Researcher: The target is EthD, the ethyl tert-butyl ether degradation protein from Sphingobium: MKEYVYVVHTRPLPGREDDFNKWYSDEHLADVVALPGFVAAQRYRIADPADPKSPERIYLSTYTMRTDDPQAALDHMHKLVASGEMHVTDAVEVSDAVAHLYEVITPVVTAD

The starting design is an 88-residue minibinder: SKKLKFKKLGETVTISEEDFIKEMNEMKEEGYVKEIKYNEEDNYYIVYVRSNFVKYSVGVDVEEDENSFLWFVFYDPKKGEASLHISV

Co-folded model of the target and the binder:
């Protein structure tokens, strides 16, 4: 099996940041990692949101995948979203959303 | 002929499987659709769409990104229903 990371950048709709973060952090990551082909997930935000030059409210989600067919695993997740079996918030600003699939090309490198 | 259009994300539109396939293939030829996928085991379609489809359908301006799986149409042949979604 090969390893991948699915990388998603999103931001909440104005006034919906608490709903967005609650859904993502408390519900969505766990729902995705329960699916075949997904093994881990983590969320990130811009480290210094008080910086006046910092892009506001951009959040990053990473989904680690181990599978022979990462696109099939994503298709399955998308089917569950569309069928209503996987809940998706209405608090996402869709105009700025970006998603890419990356293949892992090194093992994890840790500080000794 | 009329082309499949959605008012908002998650809204279902009723369309026959024959008409759905015809319209998606026409829109692919016209540059609105990236890929049409059918899952035989579970009997559904997922259609990955381009930014011009998103603009046409829900009026959202997004930058075209050939490497993104972000926007898709789901079709359930048993219900005859299509809907537009975003990956998250």
């Amino acid at each position: 099996m090969k390893e991948y990371v699915y990388v998603v950048h999103t931001r909440p709709l104005p006034g919906r940041e608490d709903d967005f973060n609650k859904w993502y952090s408390d519900e969505h990551l766990a729902d995705v990692v329960a699916l075949p082909g997904f093994v881990a997930a983590q969320r990130y935000r811009i480290a210094d949101p008080a910086d006046p030059k910092s892009p506001e409210r951009i959040y990053l989600s990473t989904y680690t995948m181990r599978t022979d067919d990462p696109q099939a695993a994503l298709d399955h997740m998308h089917k569950l979203v569309a069928s209503g079996e996987m809940h998706v918030t209405d608090a996402v600003e869709v105009s700025d959303a970006v998603a890419h699939l990356y293949e892992v090309i090194t093992p994890v490198v840790t500080a000794d | 002929s009329k082309k499949l259009k959605f008012k908002k994300l998650g809204e279902t539109v009723t369309i026959s499987e024959e008409d759905f396939i015809k319209e998606m293939n026409e829109m692919k030829e016209e540059g609105y659709v990236k890929e049409i996928k059918y899952n035989e085991e579970d009997n559904y379609y997922i259609v990955y769409v381009r930014s011009n489809f998103v603009k046409y359908s829900v009026g959202v301006d997004v930058e075209e990104d050939e490497n993104s799986f972000l926007w898709f149409v789901f079709y359930d042949p048993k219900k005859g229903e299509a809907s537009l979604h975003i990956s998250v």

Where do they meet?

Modeller: Binder strands lie against a target helix running through Gln71, Asp75, His78, Lys79 and Ala82. Binder loops follow the target's loop and strand from Val94 to Leu101, and the binder's tail reaches target Tyr6, Trp23, Tyr24, His28 and Tyr63. All structures here are computed, and every verdict on binding comes from those models, not from measurement.

Researcher: The first round makes the binder swaps Phe74→Asp/His85→Tyr. What happens?

Modeller: The result is a far poorer predicted binder. Originally, Phe74 rests on target Lys79 and Ala82, and His85 also touches Ala82. The variant has no reliable placement, so its contacts are unknown. Replacing a greasy ring with a charge may be costly here, but either swap could be responsible.

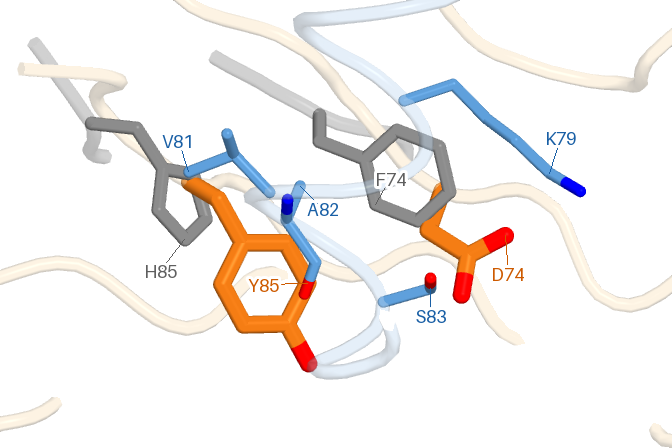
Phe74→Asp/His85→Tyr overlaid on the earlier pose near target Lys79 and Ala82, with old side chains gray, new ones orange and target residues blue. The close-ups each come from a single predicted structure, whose polar contacts are dashed; the description keeps to bonds found in a majority of the models.

Researcher: What about Leu70→Ile/Phe72→His?

Modeller: That is predicted to impair binding. Ile70 keeps leucine's contacts with target Ala97 and Val98 and adds Ala99, while His72 meets target His78 as phenylalanine does. The contacts alone don't explain the decline, and the starting design remains the working design.

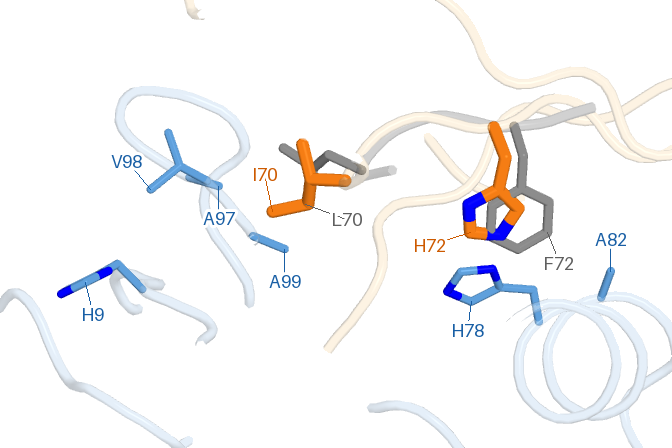
Leu70→Ile/Phe72→His with target His78, Ala97, Val98 and Ala99.

Researcher: And Asp61→Ala/Asp65→Gln/Ser87→Phe?

Modeller: It is a poorer predicted binder. Position 61 only grazes target Ser95 either way. Gln65 trades a hydrogen bond with target His100 for bonds to the backbone of Ala97 and Ala99. Phe87 touches more of the target, including Val32 and Met77, but gives up serine's hydrogen bonds to Tyr6 and His78. Binder Val88 also loses target His28, so the ring may be displacing the tail.

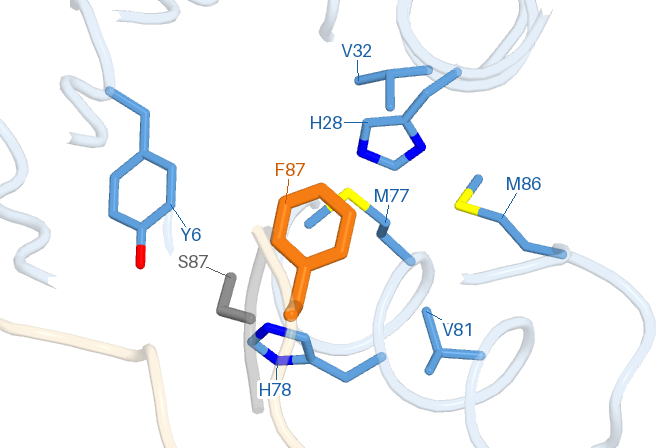
Ser87→Phe among target Tyr6, His28, Val32, Met77 and His78.

Researcher: How does Val60→Ile/Phe72→Tyr fare?

Modeller: The pair is predicted to improve binding and becomes the working design. Tyr72 keeps the ring against target His78, and its hydroxyl adds a hydrogen bond to that residue's backbone. Ile60 touches target Ser95 but loses valine's contact with Val94. The new bond is a plausible reason for the gain, though neither swap appears alone.

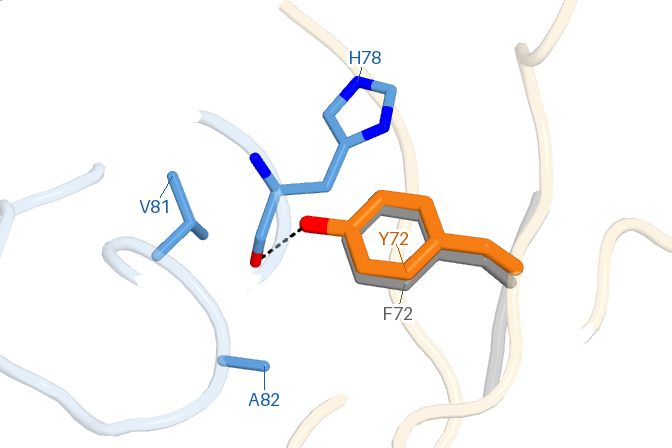
Phe72→Tyr beside target His78, Val81 and Ala82.

Researcher: From there, what does Asn67→Gly/His85→Phe/Ser87→His do?

Modeller: It is predicted to impair binding severely. Asn67 lies on target Val98 and hydrogen-bonds to the Ala99 backbone, and glycine does neither. Phe85 adds target Val81 to its Ala82 contact. His87 still bonds to target His78 but no longer to Tyr6, and binder Val88 again loses target His28. The extra packing apparently cannot make up for the lost polar anchors.

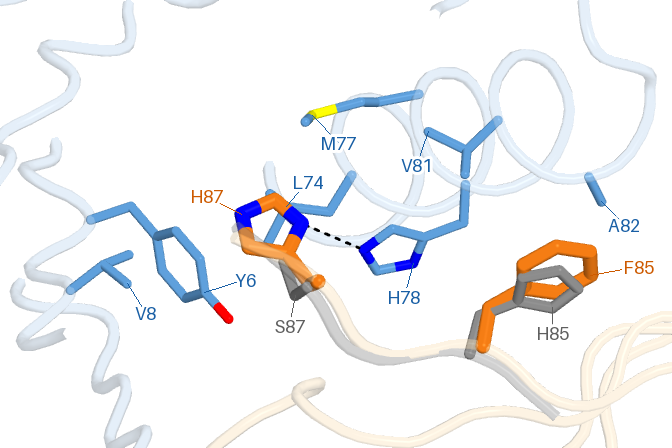
Ser87→His/His85→Phe near target Tyr6, Met77, His78, Val81 and Ala82.

Researcher: What comes of Ile46→Phe/Asn67→Gln/Phe69→Met?

Modeller: A much poorer predicted binder. Phe46 meets the same target helix residues as isoleucine. Gln67, one carbon longer than asparagine, loses the bond to target Ala99. Met69 keeps target Leu74 and Leu101 but leaves Gln71, and its backbone bond shifts from Tyr6 to Ala99. The loop may need a closer fit than these side chains give.

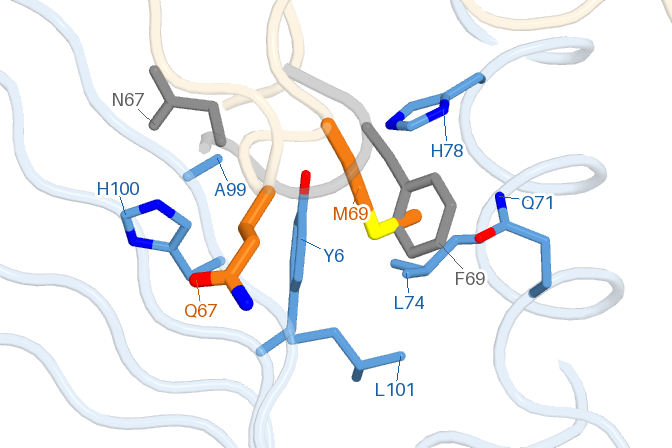
Phe69→Met/Asn67→Gln with target Tyr6, Gln71, Leu74, Ala99 and Leu101.

Researcher: And Glu35→Tyr/Tyr44→Asp/Tyr72→Val?

Modeller: These are predicted to impair binding greatly. Tyr35 preserves the hydrogen bond to target Gln71, and Asp44 replaces ring packing on target Lys79 with a salt bridge. Val72 still touches target His78 but cannot bond to its backbone, and binder Ser87 loses its bond to target Tyr6. An exposed salt bridge competes with water and may be poor compensation for the missing rings.

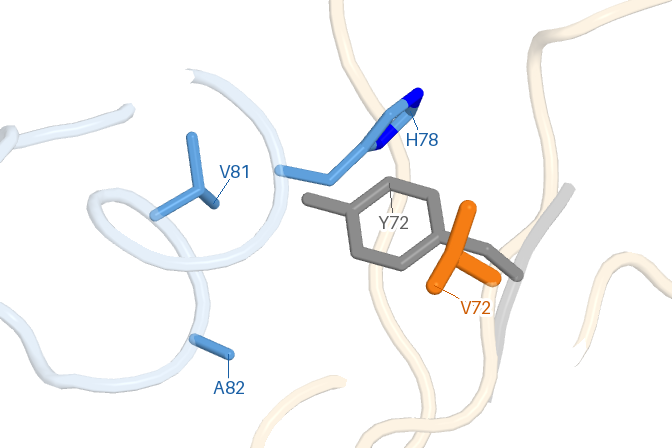
Tyr72→Val beside target His78, Val81 and Ala82.

Researcher: What about Lys37→Gln/Phe69→Trp/Val88→His?

Modeller: Predicted binding is about unchanged, so the working design stays. Gln37 gives up lysine's salt bridge with target Asp75 and touches Gln71. Trp69 keeps target Gln71 but loses Leu74 and Leu101. His88 reproduces valine's packing on target Trp23, His28 and Val88, plus its bonds to Tyr24, His28 and Tyr63. Those bonds use the binder's backbone, which probably explains why a different side chain fits.

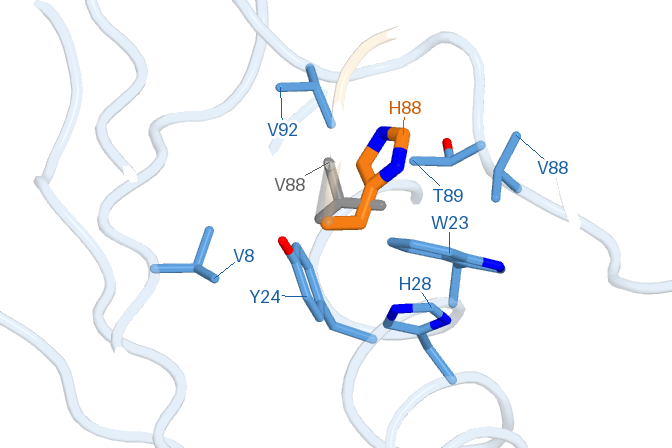
Binder Val88→His among target Trp23, Tyr24, His28 and Val88.

Researcher: How does Tyr48→Asn/Val62→Asn/Asn67→Val compare?

Modeller: It is a poorer predicted binder. Tyr48 packs against and hydrogen-bonds to target Asp75 and His78, whereas the shorter asparagine makes no lasting contact. Val67 touches target His100 but has no polar group for Ala99. Asn62 stays on target Ser95 and adds bonds to the Ser95 and Ala97 backbone, seemingly too little to offset those losses.

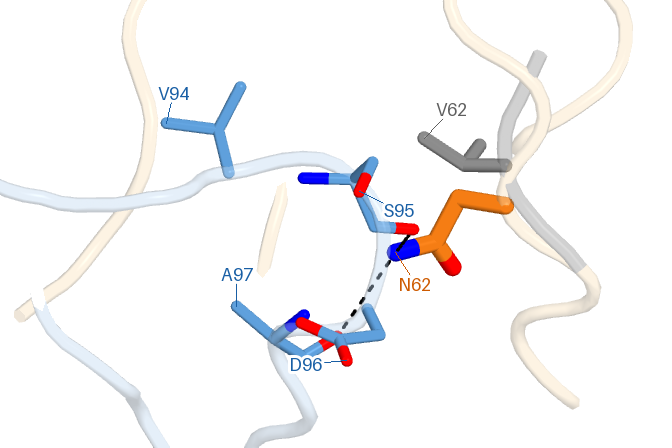
Val62→Asn along target Val94, Ser95, Asp96 and Ala97.

Researcher: And Leu9→Val/Glu66→Gln/Phe74→Gln?

Modeller: Together they are predicted to impair binding sharply. Val9 falls short of target Val94, which leucine reaches, and position 66 loses its backbone bond to target His100. Gln74 keeps target Ala82 but loses Lys79. As in the first round, a polar residue at 74 accompanies a large drop, suggesting a preference for the ring.

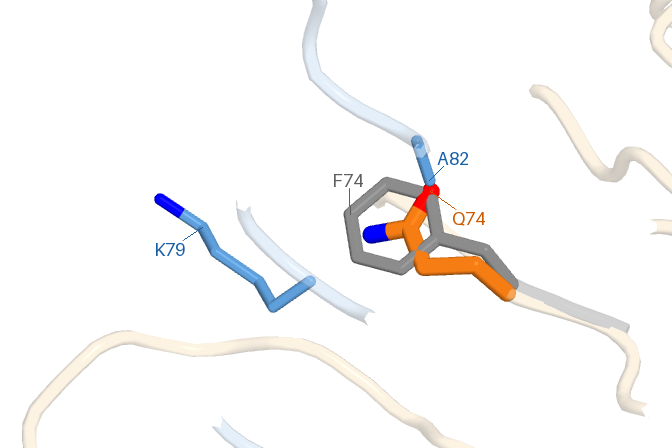
Phe74→Gln near target Lys79 and Ala82.

Researcher: What follows from Glu41→Asp/Ile46→Leu/Tyr72→Phe?

Modeller: Predicted binding holds roughly level, and nothing is carried forward. Position 41 stays clear of the target. Leu46 keeps target Asp75 but drops His78 and Lys79, and Phe72 packs on His78 without the backbone bond. So tyrosine's hydroxyl looks dispensable in this combination, unless another swap masks its loss.

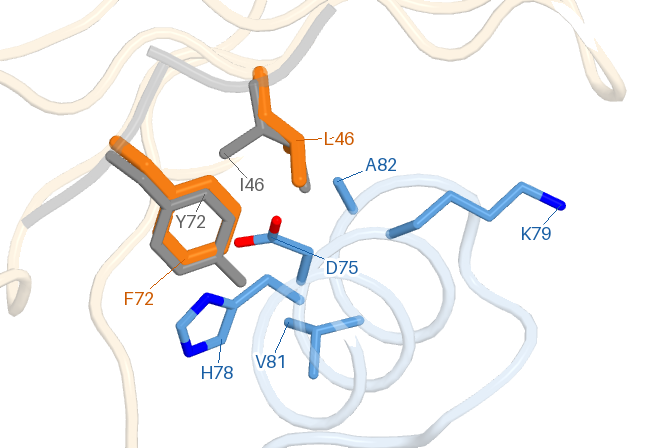
Ile46→Leu/Tyr72→Phe against target Asp75, His78 and Lys79.

Researcher: What about Tyr48→Trp/Ser87→Val?

Modeller: That makes a far poorer predicted binder. Both new side chains touch target His78, but tyrosine's hydrogen bonds to Asp75 and His78 vanish, as do serine's to Tyr6 and His78. Binder Ile46 also slips off target His78 and Lys79. This histidine seems to need well-placed polar partners as well as cover.

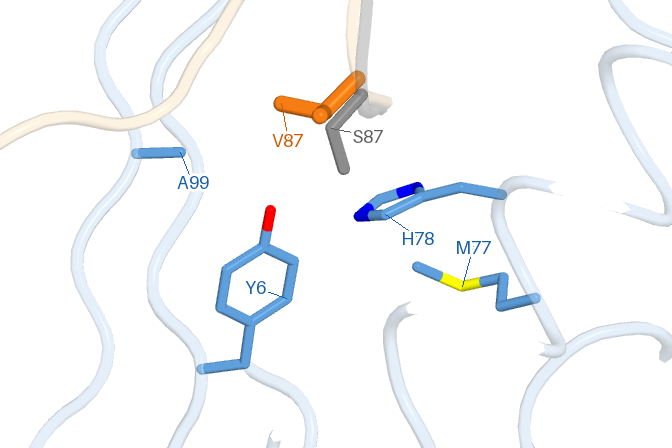
Ser87→Val near target Tyr6, Met77 and His78.

Researcher: And Leu9→Ile/Tyr72→Lys/Ser87→Tyr?

Modeller: The set is predicted to impair binding heavily. Ile9 retains target Val94. Lys72 touches target His78 without tyrosine's ring or bond. Tyr87 reaches target Leu74 and Met77 but forfeits serine's hydrogen bonds, and binder Tyr48 loses His78. Bulk at 87 may crowd the arrangement around that histidine.

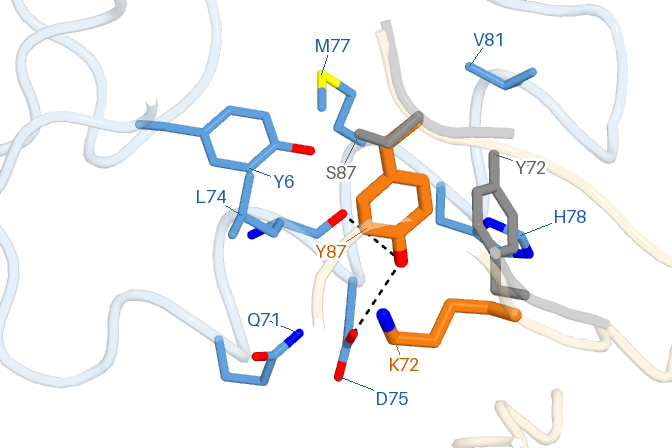
Ser87→Tyr/Tyr72→Lys with target Tyr6, Leu74, Met77 and His78.

Researcher: How does Leu70→Asp/His85→Arg turn out?

Modeller: It is a much poorer predicted binder. Asp70 gains a hydrogen bond to the target's Ala99 backbone but abandons leucine's packing on Ala97 and Val98. Arg85 stays on target Ala82 and adds a bond to its backbone. Both bring charge to small hydrophobic patches, where shedding water could cost more than the bonds repay.

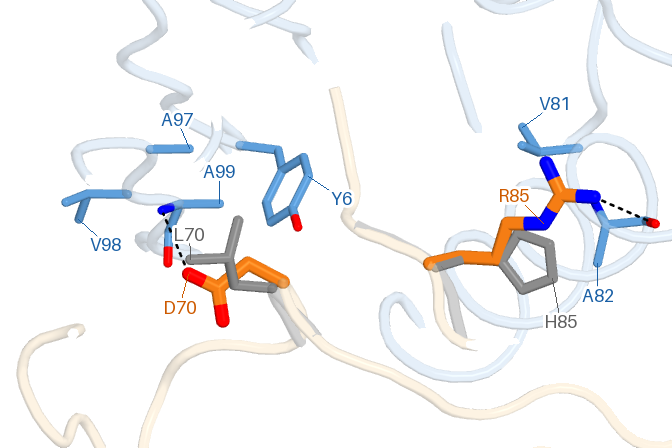
Leu70→Asp/His85→Arg near target Ala82, Ala97, Val98 and Ala99.

Researcher: What about Glu35→Arg/Tyr48→Phe?

Modeller: They are predicted to impair binding. Arg35 loses glutamate's hydrogen bond to target Gln71. Phe48, lacking only the hydroxyl, loses its bonds to target Asp75 and His78 and just brushes them, while binder Ile46 leaves His78 and Lys79. The hydroxyl may help seat this strand, though Arg35 could share the blame.

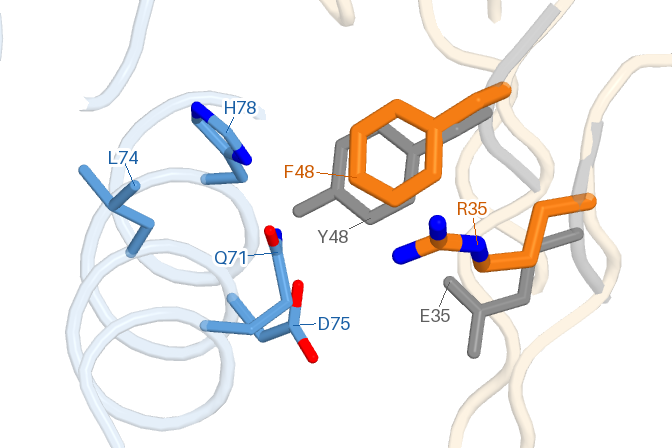
Tyr48→Phe/Glu35→Arg facing target Gln71, Asp75 and His78.

Researcher: And Leu9→Arg/Tyr44→Ser/Asn67→Ile?

Modeller: The outcome is a far poorer predicted binder. Arg9 still touches target Val94, but Ser44 loses target Lys79, and Ile67 loses Val98 and Ala99. Binder Ile46 and Tyr48 also stop packing on target His78, suggesting a looser hold on both helix and strand.

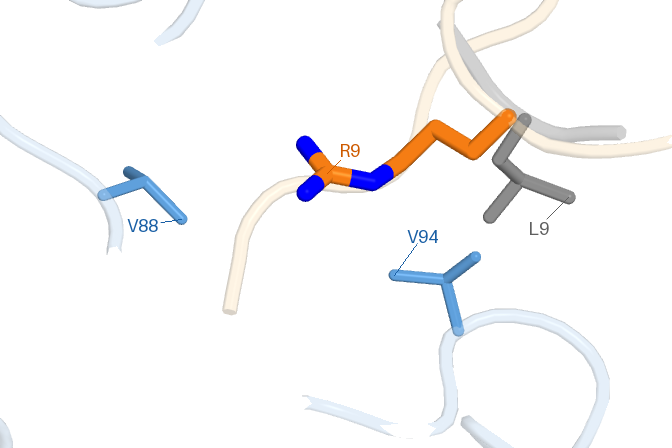
Leu9→Arg near target Val88 and Val94, with the old binder overlaid on the new pose.

Researcher: What does Ile46→Leu/Glu63→Lys/Asn67→Ser do?

Modeller: It is predicted to improve binding and becomes the working design. Where Glu63 has no stable contact, Lys63 packs on target Asp96 and Val98 and pairs backbone to backbone with Ser95. Ser67, small and polar, preserves the bond to target Ala99 and packs there instead of on Val98. Leu46 again keeps only target Asp75. Since it also appears in a neutral round, the loop swaps are the likelier source of the gain.

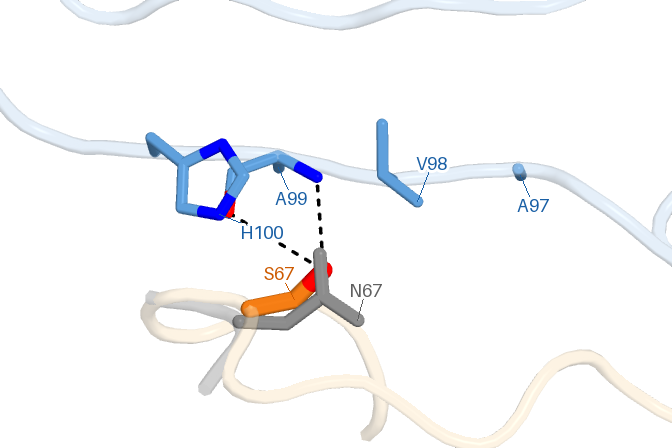
Asn67→Ser along target Ala97, Val98, Ala99 and His100.

Researcher: On that design, what about Ile60→Lys/Ser87→Gln?

Modeller: The pair is predicted to impair binding substantially. Lys60 touches target Val94, as isoleucine now does, but brings a charge to that nonpolar spot. Gln87 keeps the bond to target Tyr6 and touches Met77, yet loses the bond to His78. Binder Glu35 and Ser67 also lose their bonds to target Gln71 and Ala99, so the disturbance seems to spread.

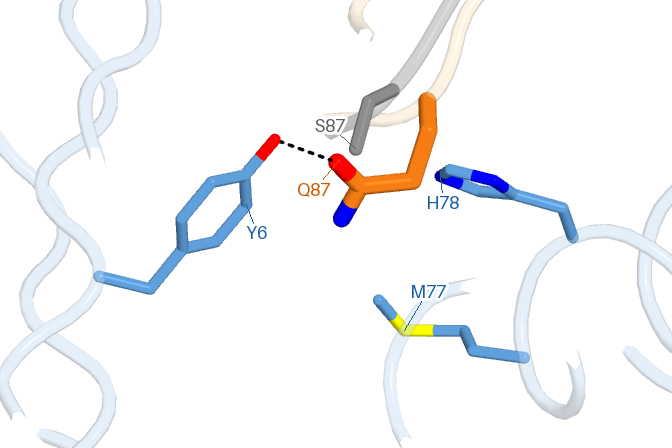
Ser87→Gln with target Tyr6, Met77 and His78.

Researcher: Which design is best overall?

Modeller: The one combining Val60→Ile/Phe72→Tyr with Ile46→Leu/Glu63→Lys/Asn67→Ser. It is a better predicted binder than the start, with a confidently modelled interface: SKKLKFKKLGETVTISEEDFIKEMNEMKEEGYVKEIKYNEEDNYYLVYVRSNFVKYSVGIDVKEDESSFLWYVFYDPKKGEASLHISV

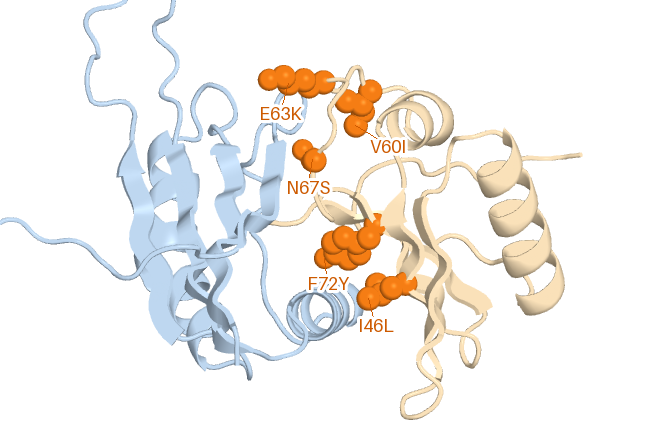
The final complex, with the target pale blue, the binder pale orange and side chains that differ from the start as orange spheres.

Researcher: So what does this target want from a binder?

Modeller: Swaps always come in groups, so preferences at single positions are inferences. The predictions favor surrounding target His78 with binder Tyr48, which also bonds to Asp75; tyrosine or phenylalanine at 72; and a small serine at 87, which also bonds to Tyr6. Farther along the helix, they favor keeping binder Tyr44, Phe74 and His85 by target Lys79 and Ala82.

Along the target's loop and strand, they favor hydrophobic residues at binder 60 and 70, lysine at 63, and serine or asparagine at 67 to bond with the Ala99 backbone. Binder 88 anchors the tail through its backbone and accepts valine or histidine, while 46 accepts isoleucine or leucine.

They argue against enlarging 87, replacing Tyr48, putting nonpolar residues at 67, and placing charges on the nonpolar patches. Added contacts seldom rescue a design that gives up those well-placed hydrogen bonds and rings.